# Redesigning a minibinder for a helical surface on a PA2169 family protein

The target is a PA2169 family four-helix-bundle protein from a Hyphomonadaceae bacterium, and the sequence shown may be one domain of it. The site poses a mixed chemical problem. Greasy side chains line the exposed faces of its helices, but arginines, a lysine and acidic residues sit among them. A binder has to cover the nonpolar surface while giving the charged groups suitable partners. The structures and the binding effects described here all come from computation; none has been measured.

Target sequence: MQASRDDIEALNDITKILIDGSALYQKAGELADDANASTAIADVTSERRALCSEFQNQVRTLGGDPADDGTVLGASHKGFMSLRSLVDNDTKTAVSEVERGEDYLRDEIKKRLEDKTLSPQVQAFLNDALSRIRSGHDRISALKRQYN

Starting binder, 89 residues: QAEKLKEFLERFDKGDIDYPIELYFNLRKKGGTITKIILRIIKDENGNPILEVIFYFENGGKKIFDIESEEEAKEFLQILLKKIEELEQ

Modelled complex:
């Protein structure tokens, strides 16, 4: 069964989001003053970079050209975090923006899963990604509650 | 200052923005003390509104941010309003 262009496109769409998110989370970890928050963000960053590599490998396996660059939207989100930190607590800003990024990533994967044109192989791959994102999101949400 | 910002936010929500506002306060941050913020609406080449935020620092420095997303602009203005209300207490 040949890999569809829809499979490759969906994987690359998410890959770009993972590239954007990893860069945002790295800056968030640098922004956070609290060692516990900085460490938790660094752990999620590392996990999202590993996930990004897995998406890129899946694209290669399907015969596609993996995305290796982010989007203009990702640059805007990093700019907003810098702006917010000027008037709000740095650690609270960092944790809140990571949680927002995780929510966006989750929602964009769910959108692609609603598209019935994806192969069962890619559907299973995306569902695995959702499970891993939920785990990381729970850790960030718990941390965010400490700063409310 | 909070009332001035509330009026700006109401105009922003209505899309009825003709002039900038200046907000004065002292907010200590790692990069210096912020003493003034200018908020204004500018247009991109396609006529889409952009919220421009200009920070002035006690040492004479400044930082300029252009927010193209309406949702992010509203979120920032709400965060700023909460902060100014805290400073005025």
């Amino acid at each position: 069964m040949q890999a569809s262009r829809d499979d490759i496109e969906a994987l690359n769409d998410i890959t770009k989001i993972l590239i954007d998110g990893s860069a945002l989370y790295q800056k968030a970890g640098e922004l956070a003053d609290d060692a516990n928050a900085s460490t938790a963000i660094a752990d999620v960053t590392s996990e999202r970079r590993a996930l990004c590599s897995e998406f890129q490998n899946q694209v290669r396996t399907l015969g596609g050209d993996p995305a290796d660059d982010g989007t203009v939207l990702g640059a805007s989100h990093k700019g907003f975090m810098s702006l917010r930190s000027l008037v709000d607590n740095d650690t609270k800003t960092a944790v809140s923006e990571v949680e927002r990024g995780e929510d966006y990533l989750r929602d964009e994967i769910k959108k692609r899963l609603e598209d019935k044109t994806l192969s069962p192989q890619v559907q299973a791959f995306l569902n695995d990604a959702l499970s891993r994102i939920r785990s990381g999101h729970d850790r960030i949400s718990a941390l965010k509650r400490q700063y409310n | 200052q909070a009332e001035k910002l509330k009026e700006f936010l109401e105009r922003f929500d209505k899309g009825d923005i003709d002039y900038p506002i200046e907000l004065y306060f002292n907010l200590r941050k790692k990069g210096g003390t912020i003493t003034k913020i200018i908020l204004r609406i500018i247009k991109d080449e396609n006529g889409n509104p952009i919220l421009e935020v200009i920070f002035y620092f006690e040492n004479g420095g400044k930082k300029i941010f252009d927010i193209e997303s309406e949702e992010e602009a509203k979120e920032f203005l709400q965060i700023l309003l909460k902060k100014i209300e805290e400073l005025e207490q």

The starting binder meets the target with its β-strands, a loop and its second helix. On the strands, L27, I34, V53, F55, F65 and I67 face a nonpolar patch formed by target L83, L86 and V87. In the loop, K29 and K30 reach target acids D33, D88 and D90. On helix 2, E72, E75, F76, I79 and L80 lie along target F80, L83, R84, D88 and V87.

Round 1. The substitutions are E75→P and F76→M, neighbors on binder helix 2. E75 rests on target F80 and forms salt bridges with target R84 and R100, though target E97 is a like charge nearby. F76 packs against target L83 and V87. The pair is strongly disfavored by the calculation, so the starting binder remains the best design so far. The model no longer places either new residue confidently against the target. Proline fits poorly within a helix, which may contribute, but the two effects cannot be separated.

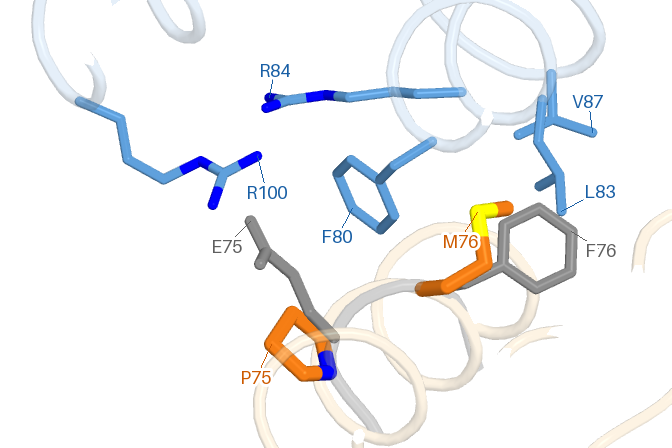
Close-up of E75→P and F76→M with target residues F80, L83, R84, V87 and R100; the old side chains are gray, the new ones orange and the target's residues blue. Each close-up shows one of several predicted models, with close polar atoms joined by dashes; only those that persist from model to model count as bonds in the text.

Round 2. F65→W on strand 4 is combined with E72→G on helix 2. F65 packs against target S82, L83 and L86, while E72 lies against target F80. Predicted binding is reduced, and neither substitution is kept. W65 now meets target G79, S82 and L83 but loses L86; G72 has only slight contact with F80, and binder V53 loses its contact with L83. Glycine has no side chain with which to cover F80, a likely part of the loss, though the share due to tryptophan is unknown.

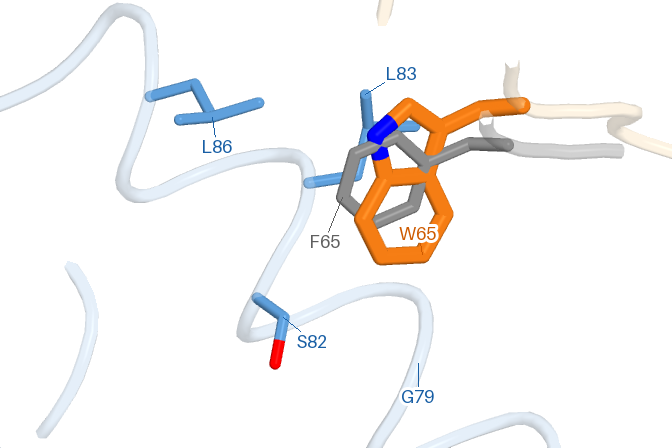
Close-up of F65→W with target residues G79, S82, L83 and L86.

Round 3. K29→R is a single substitution in the binder's loop. K29 hydrogen-bonds to the backbone of target S85 and D88, lies against target L86 and forms a salt bridge with target D90. The arginine version ranks worse, and K29 stays. R29 keeps the backbone hydrogen bonds, adds one at L86 and still touches that residue, but its salt bridge with D90 is gone. Losing that charge pairing is the likeliest cost, since the positive charge itself is retained.

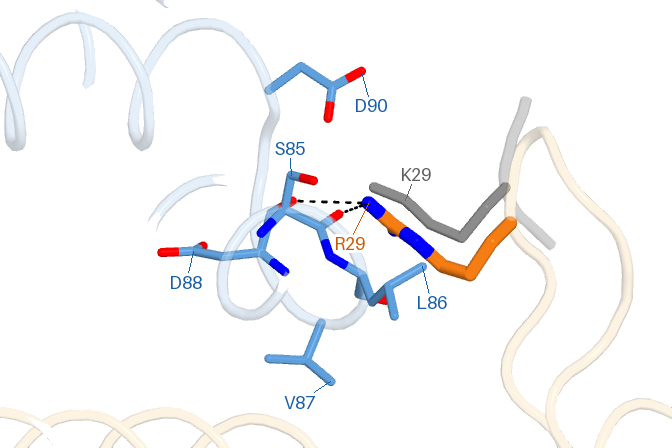
Close-up of K29→R with target residues S85, L86, V87, D88 and D90.

Round 4. F65→Y on strand 4 is tried together with E72→L on helix 2. As before, F65 covers target S82, L83 and L86, and E72 rests on target F80. The calculation favors this pair, and both substitutions are carried forward in a new best design. Y65 keeps all three of the old contacts, while L72 reaches target S76 and H77 as well as F80. A nonpolar side chain suits F80 better than a charged one, which may explain part of the predicted gain, but the pair leaves the credit unassigned.

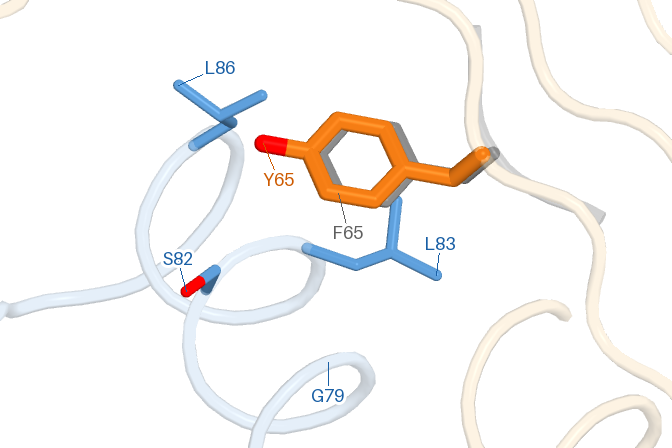
Close-up of F65→Y with target residues G79, S82, L83 and L86.

Round 5. I34→L on strand 2 joins L72→G on helix 2. I34 packs against target L86; L72 covers target S76, H77 and F80. Together they bring a large predicted loss, and the best design so far is unchanged. L34 only grazes L86, and G72 keeps little more than a brush with F80. Binder V53 also loses L83 and Y65 loses S82, while K63 picks up a contact with L86. Less nonpolar coverage is a plausible reason, without showing which substitution matters more.

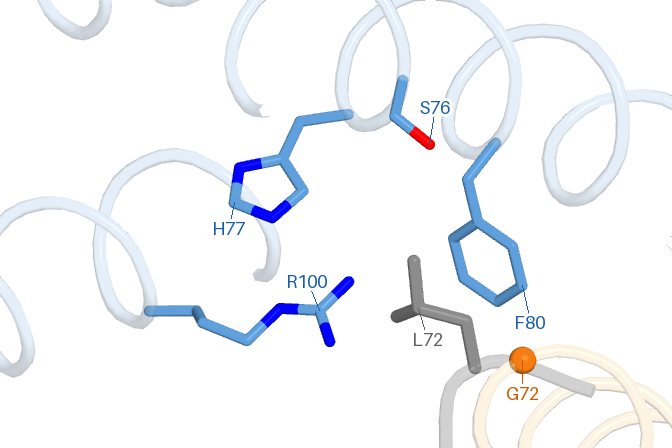
Close-up of L72→G with target residues S76, H77, F80 and R100.

Round 6. K30→N in the loop is paired with F55→E on strand 3. K30 forms salt bridges with target D33 and D90, and F55 sits against target L83, L86 and V87. The variant ranks far worse and is set aside. Neither N30 nor E55 has a confidently modelled position at the interface. Asparagine cannot replace lysine's positive charge, and glutamate puts a negative charge where a ring met three nonpolar residues; either change, or both, could be responsible.

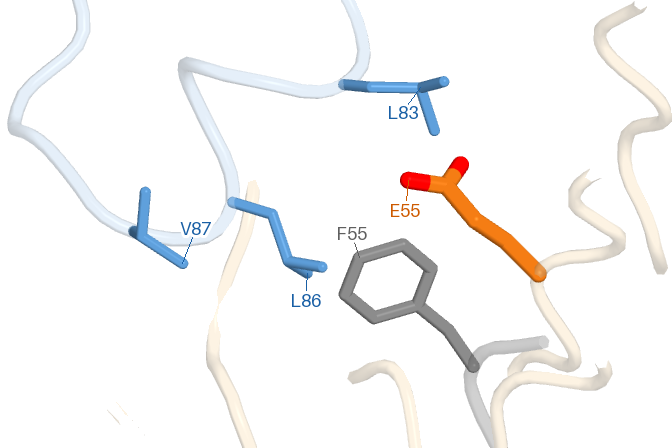
Close-up of F55→E with target residues L83, L86 and V87.

Round 7. Two substitutions fall on strand 4, K63→Y and Y65→L. K63 makes only marginal contact with target L86, whereas Y65 packs against target S82, L83 and L86. This combination is predicted to diminish binding severely, so K63 and Y65 remain. No reliable placement emerges for either new side chain. Leucine lacks the aromatic ring of Y65, which may matter here, but the change at position 63 clouds the comparison.

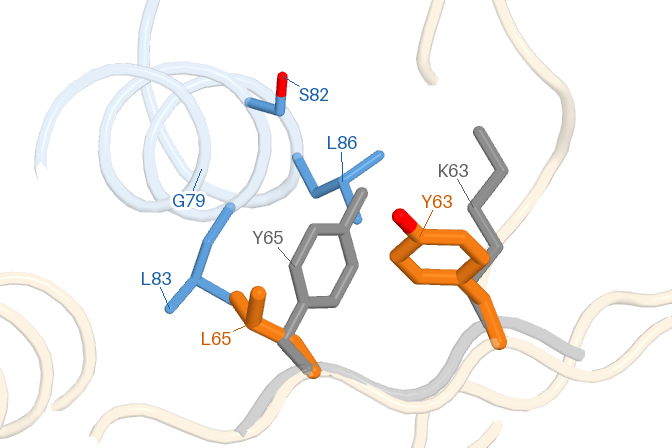
Close-up of K63→Y and Y65→L, with the variant laid onto the earlier design's pose, near target residues G79, S82, L83 and L86.

Round 8. L27→V is made alone on strand 1. In the best design so far, L27 just touches target L86 and V87. Predicted binding is essentially unchanged, and L27 is retained. V27 has no steady contact with the target, and binder K30 loses its salt bridge with target D33. Because the original contact was already slight, trimming this side chain probably costs little, although the lost salt bridge might have been expected to show.

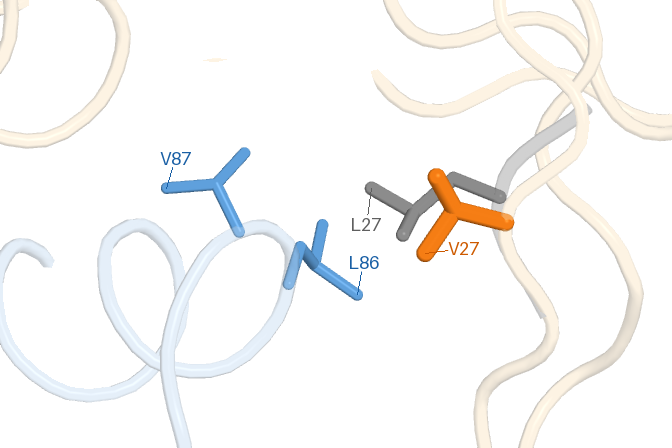
Close-up of L27→V with target residues L86 and V87.

Round 9. V53→E on strand 3 comes with Y65→L on strand 4. V53 packs against target L83; Y65 covers S82, L83 and L86 on the target. The calculation disfavors the pair by a wide margin, leaving the best design as it was. E53 still touches L83, but L65 touches only L83, giving up S82 and L86. A charged side chain against leucine is a poor match and the aromatic coverage is smaller, so both changes could contribute.

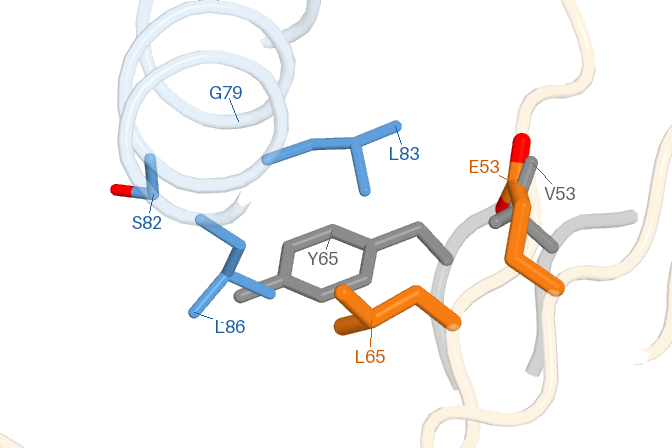
Close-up of V53→E and Y65→L with target residues G79, S82, L83 and L86.

Round 10. L72→R is tested by itself on helix 2. L72 packs against target S76, H77 and F80. The calculation finds no real difference, and leucine stays. R72 keeps F80, gives up S76 and H77, and gains a salt bridge with target E97, but it also lies against target R100, which carries the same charge. The new attraction may be offset by that repulsion and by the lost contacts.

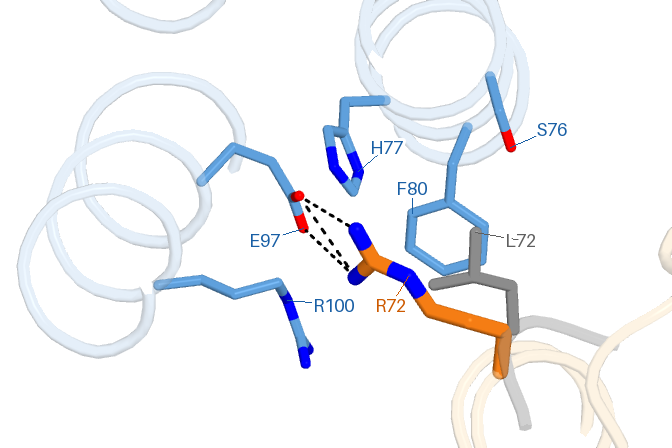
Close-up of L72→R with target residues S76, H77, F80, E97 and R100.

Round 11. K29→E in the loop is combined with F55→R on strand 3. K29 holds the backbone of target S85 and D88, touches L86 and pairs with D90; F55 packs against target L83, L86 and V87. Binding is predicted to fall sharply, so both original residues remain. The model gives neither replacement a dependable place on the target. Glutamate would bring a negative charge toward acidic D88 and D90, a likely problem, though the charged replacement for F55 may be just as harmful.

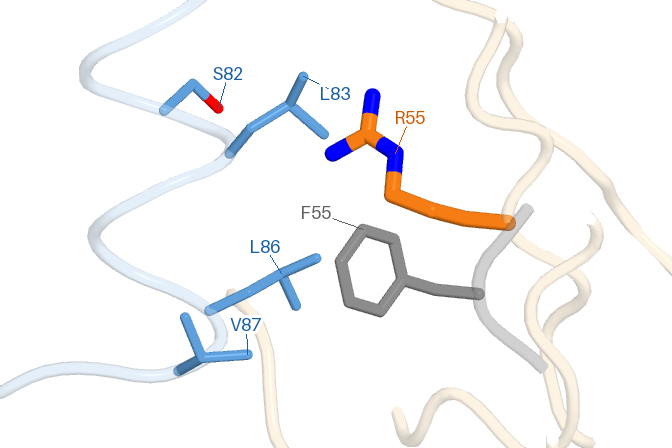
Close-up of F55→R with target residues S82, L83, L86 and V87.

Round 12. L27→I on strand 1 accompanies L72→F on helix 2. L27 only skims target L86 and V87, while L72 rests on target S76, H77 and F80. This version ranks better and becomes the best design so far, with I27 and F72 both carried forward. The listed contacts are the same as before at both positions. Phenylalanine offers a larger aromatic surface to H77 and F80, a possible source of the predicted gain, but the contribution of I27 is not isolated.

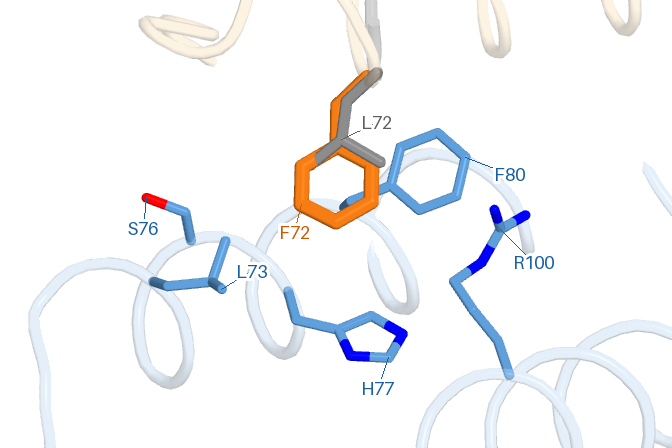
Close-up of L72→F with target residues L73, S76, H77, F80 and R100.

Round 13. I67→V is a lone substitution on strand 4, where I67 packs against target L83. It is predicted to boost binding, and V67 joins the best design so far. The shorter side chain has less contact with L83, yet nearby binder Y65 gains a hydrogen bond to target S82. That bond may help, but the contacts do not fully account for the improvement.

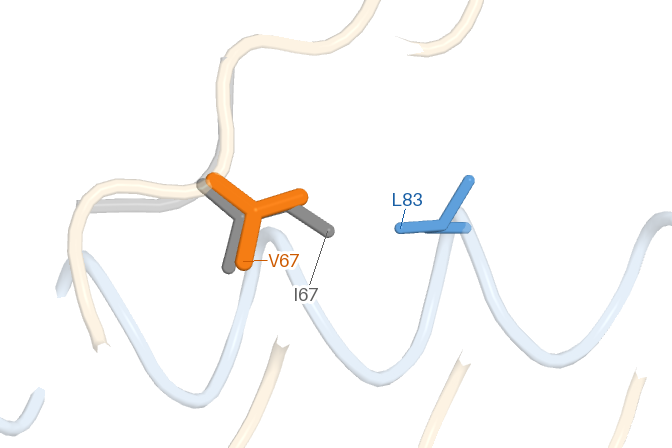
Close-up of I67→V with target residue L83.

Round 14. K29→V in the loop is paired with Y65→I on strand 4. K29 supplies the backbone hydrogen bonds to target S85 and D88, the contact with L86 and the salt bridge with D90. Y65 hydrogen-bonds to target S82 and packs against S82, L83 and L86. The predicted loss is large, and neither substitution is adopted. Neither V29 nor I65 is modelled with confidence at the interface. Valine can supply neither the charge nor the hydrogen bonds of lysine, a probable part of the cost.

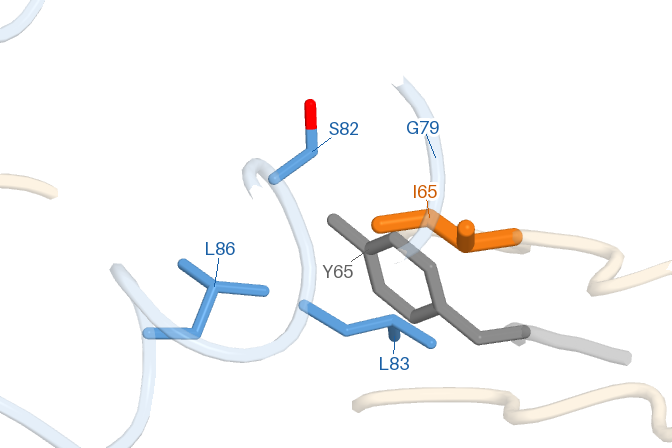
Close-up of Y65→I with target residues G79, S82, L83 and L86.

Round 15. V67→S on strand 4 is made with K83→R on helix 2. V67 lightly touches target L83, and K83 does the same to target V87. Predicted binding is reduced, so V67 and K83 stay. S67 loses steady contact with the target, while R83 settles more fully against V87. Binder E68 gains a contact and a hydrogen bond at target S76, but Y65 loses its hydrogen bond to S82. A polar serine is a poorer partner for L83, which may outweigh the gains.

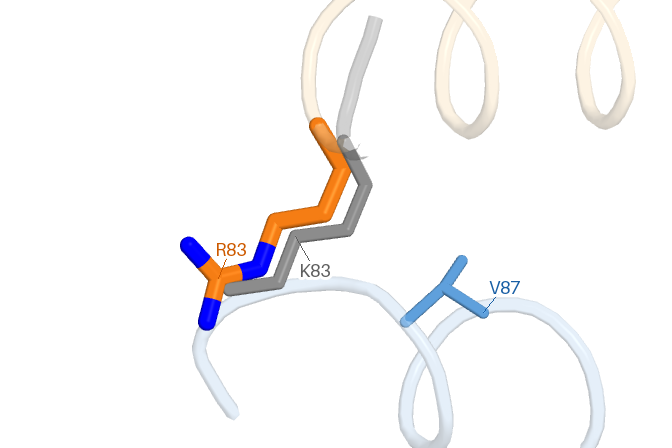
Close-up of K83→R with target residue V87.

Round 16. V67→A on strand 4 is combined with F72→M on helix 2. V67 makes a light contact with target L83; F72 covers S76, H77 and F80 on the target. The pair ranks far worse, and the best design so far keeps both original residues. Surprisingly, A67 and M72 retain the same listed contacts, and the only recorded loss is the hydrogen bond from Y65 to S82. Methionine lacks an aromatic ring, but the contacts do not explain so large a drop.

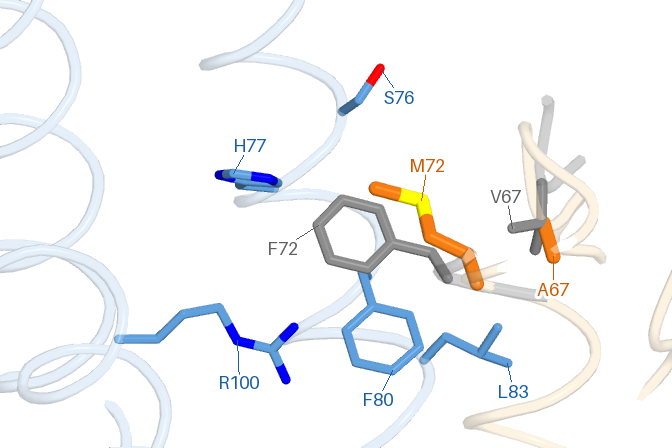
Close-up of V67→A and F72→M with target residues S76, H77, F80, L83 and R100.

Round 17. F76→Y stands alone on helix 2, at a residue that packs against target L83 and V87. It is strongly disfavored by the calculation, and F76 remains. Y76 keeps both contacts and adds target F80 and R84, while Y65 loses its hydrogen bond to S82. More contact does not mean better predicted binding here. The added hydroxyl is perhaps poorly suited to this largely nonpolar spot.

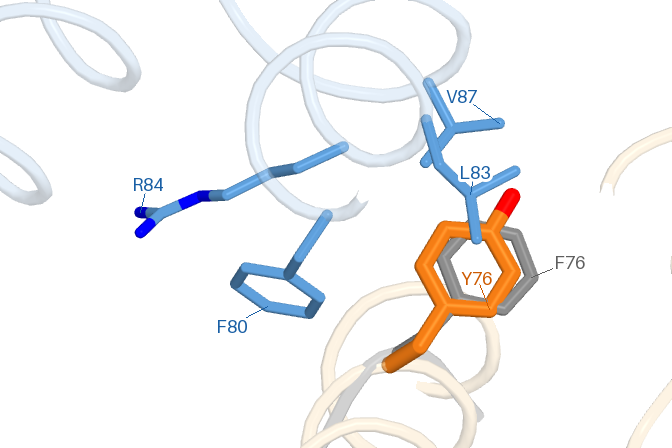
Close-up of F76→Y with target residues F80, L83, R84 and V87.

Round 18. Y65→F on strand 4 is tried with E70→K on helix 2. Y65 hydrogen-bonds to target S82 and packs against S82, L83 and L86; E70 has no steady contact with the target. The variant ranks level with the best design so far, which is kept. F65 preserves the packing but not the hydrogen bond, and K70 still makes no steady contact. The aromatic ring may matter more than the hydroxyl, unless the change at position 70 hides a small effect.

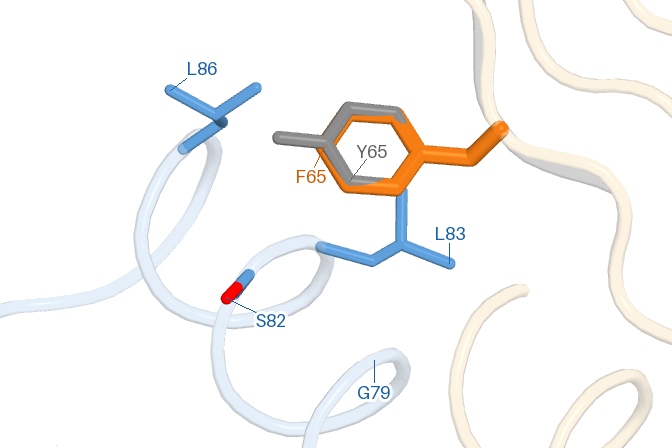
Close-up of Y65→F with target residues G79, S82, L83 and L86.

Round 19. E75→V and L80→F both fall on helix 2. E75 touches target F80 and forms a salt bridge with R100, despite the like charge of nearby E97. L80 packs against target V87. Together they rank worse, and neither is carried forward. V75 still covers F80 but cannot pair with R100, F80 of the binder keeps its contact with V87, and Y65 loses its hydrogen bond to S82. The lost charge pairing is a reasonable suspect, though not an isolated one.

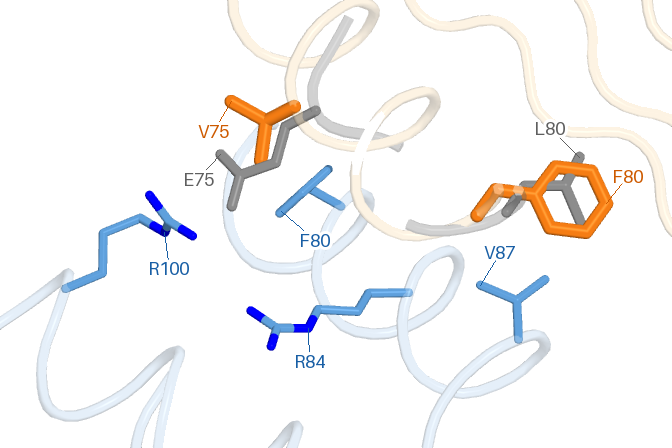
Close-up of E75→V and L80→F with target residues F80, R84, V87 and R100.

The best design overall is the one reached in round 13. It differs from the starting binder by L27→I, F65→Y, I67→V and E72→F, and the calculation ranks it far better than the start.

Final binder: QAEKLKEFLERFDKGDIDYPIELYFNIRKKGGTITKIILRIIKDENGNPILEVIFYFENGGKKIYDVESEEFAKEFLQILLKKIEELEQ

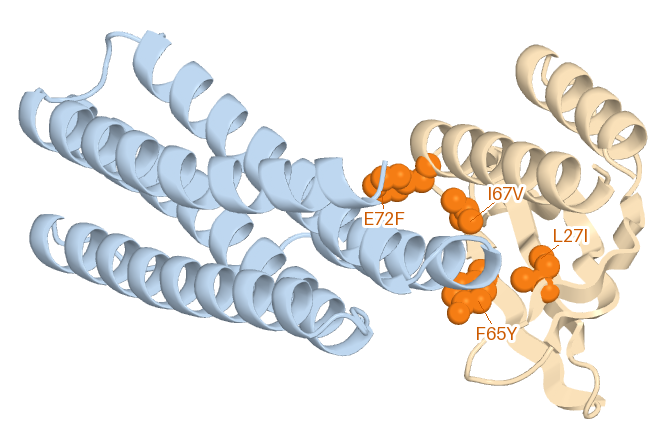
The whole final complex, with the target in pale blue, the binder in pale orange and the side chains that differ from the start as orange spheres.

What this target wants from a binder, as far as the predictions go, is a nonpolar center flanked by well-placed charges. Binder F55, Y65 and F76 cover target L83, L86 and V87. At position 76 the evidence is clearest, because tyrosine alone brings a large predicted loss. At 65, phenylalanine and tyrosine are both acceptable, while tryptophan, leucine and isoleucine appear only in losing combinations. Charged replacements for F55 also fare badly, but always beside a loop change.

The smaller strand residues need restraint. Valine at 67 is favored over isoleucine on its own, while serine and alanine fall in pairs that rank worse. V53 and I34 are best left nonpolar and unchanged, though their substitutions were never tested alone. Position 27 tolerates small changes between nonpolar side chains.

Position 72 favors a side chain that covers target S76, H77 and F80. Phenylalanine is in the best design, leucine and arginine rank alike in a direct comparison, and glycine appears only in losing pairs. In the loop, K29 is the preferred partner for D90 and the nearby backbone; even arginine ranks worse. K30 faces D33 and D90, so a positive charge makes sense there, and E75 offers the matching negative charge to R100, but the evidence for both comes from paired changes.

The predictions therefore favor keeping aromatic and nonpolar side chains over the central patch, lysines facing the acids and glutamate facing R100. They warn against charge in the greasy center, glycine at 72 and proline within helix 2. They also warn against judging a substitution by its contacts alone: some variants keep or add contacts and still rank far worse.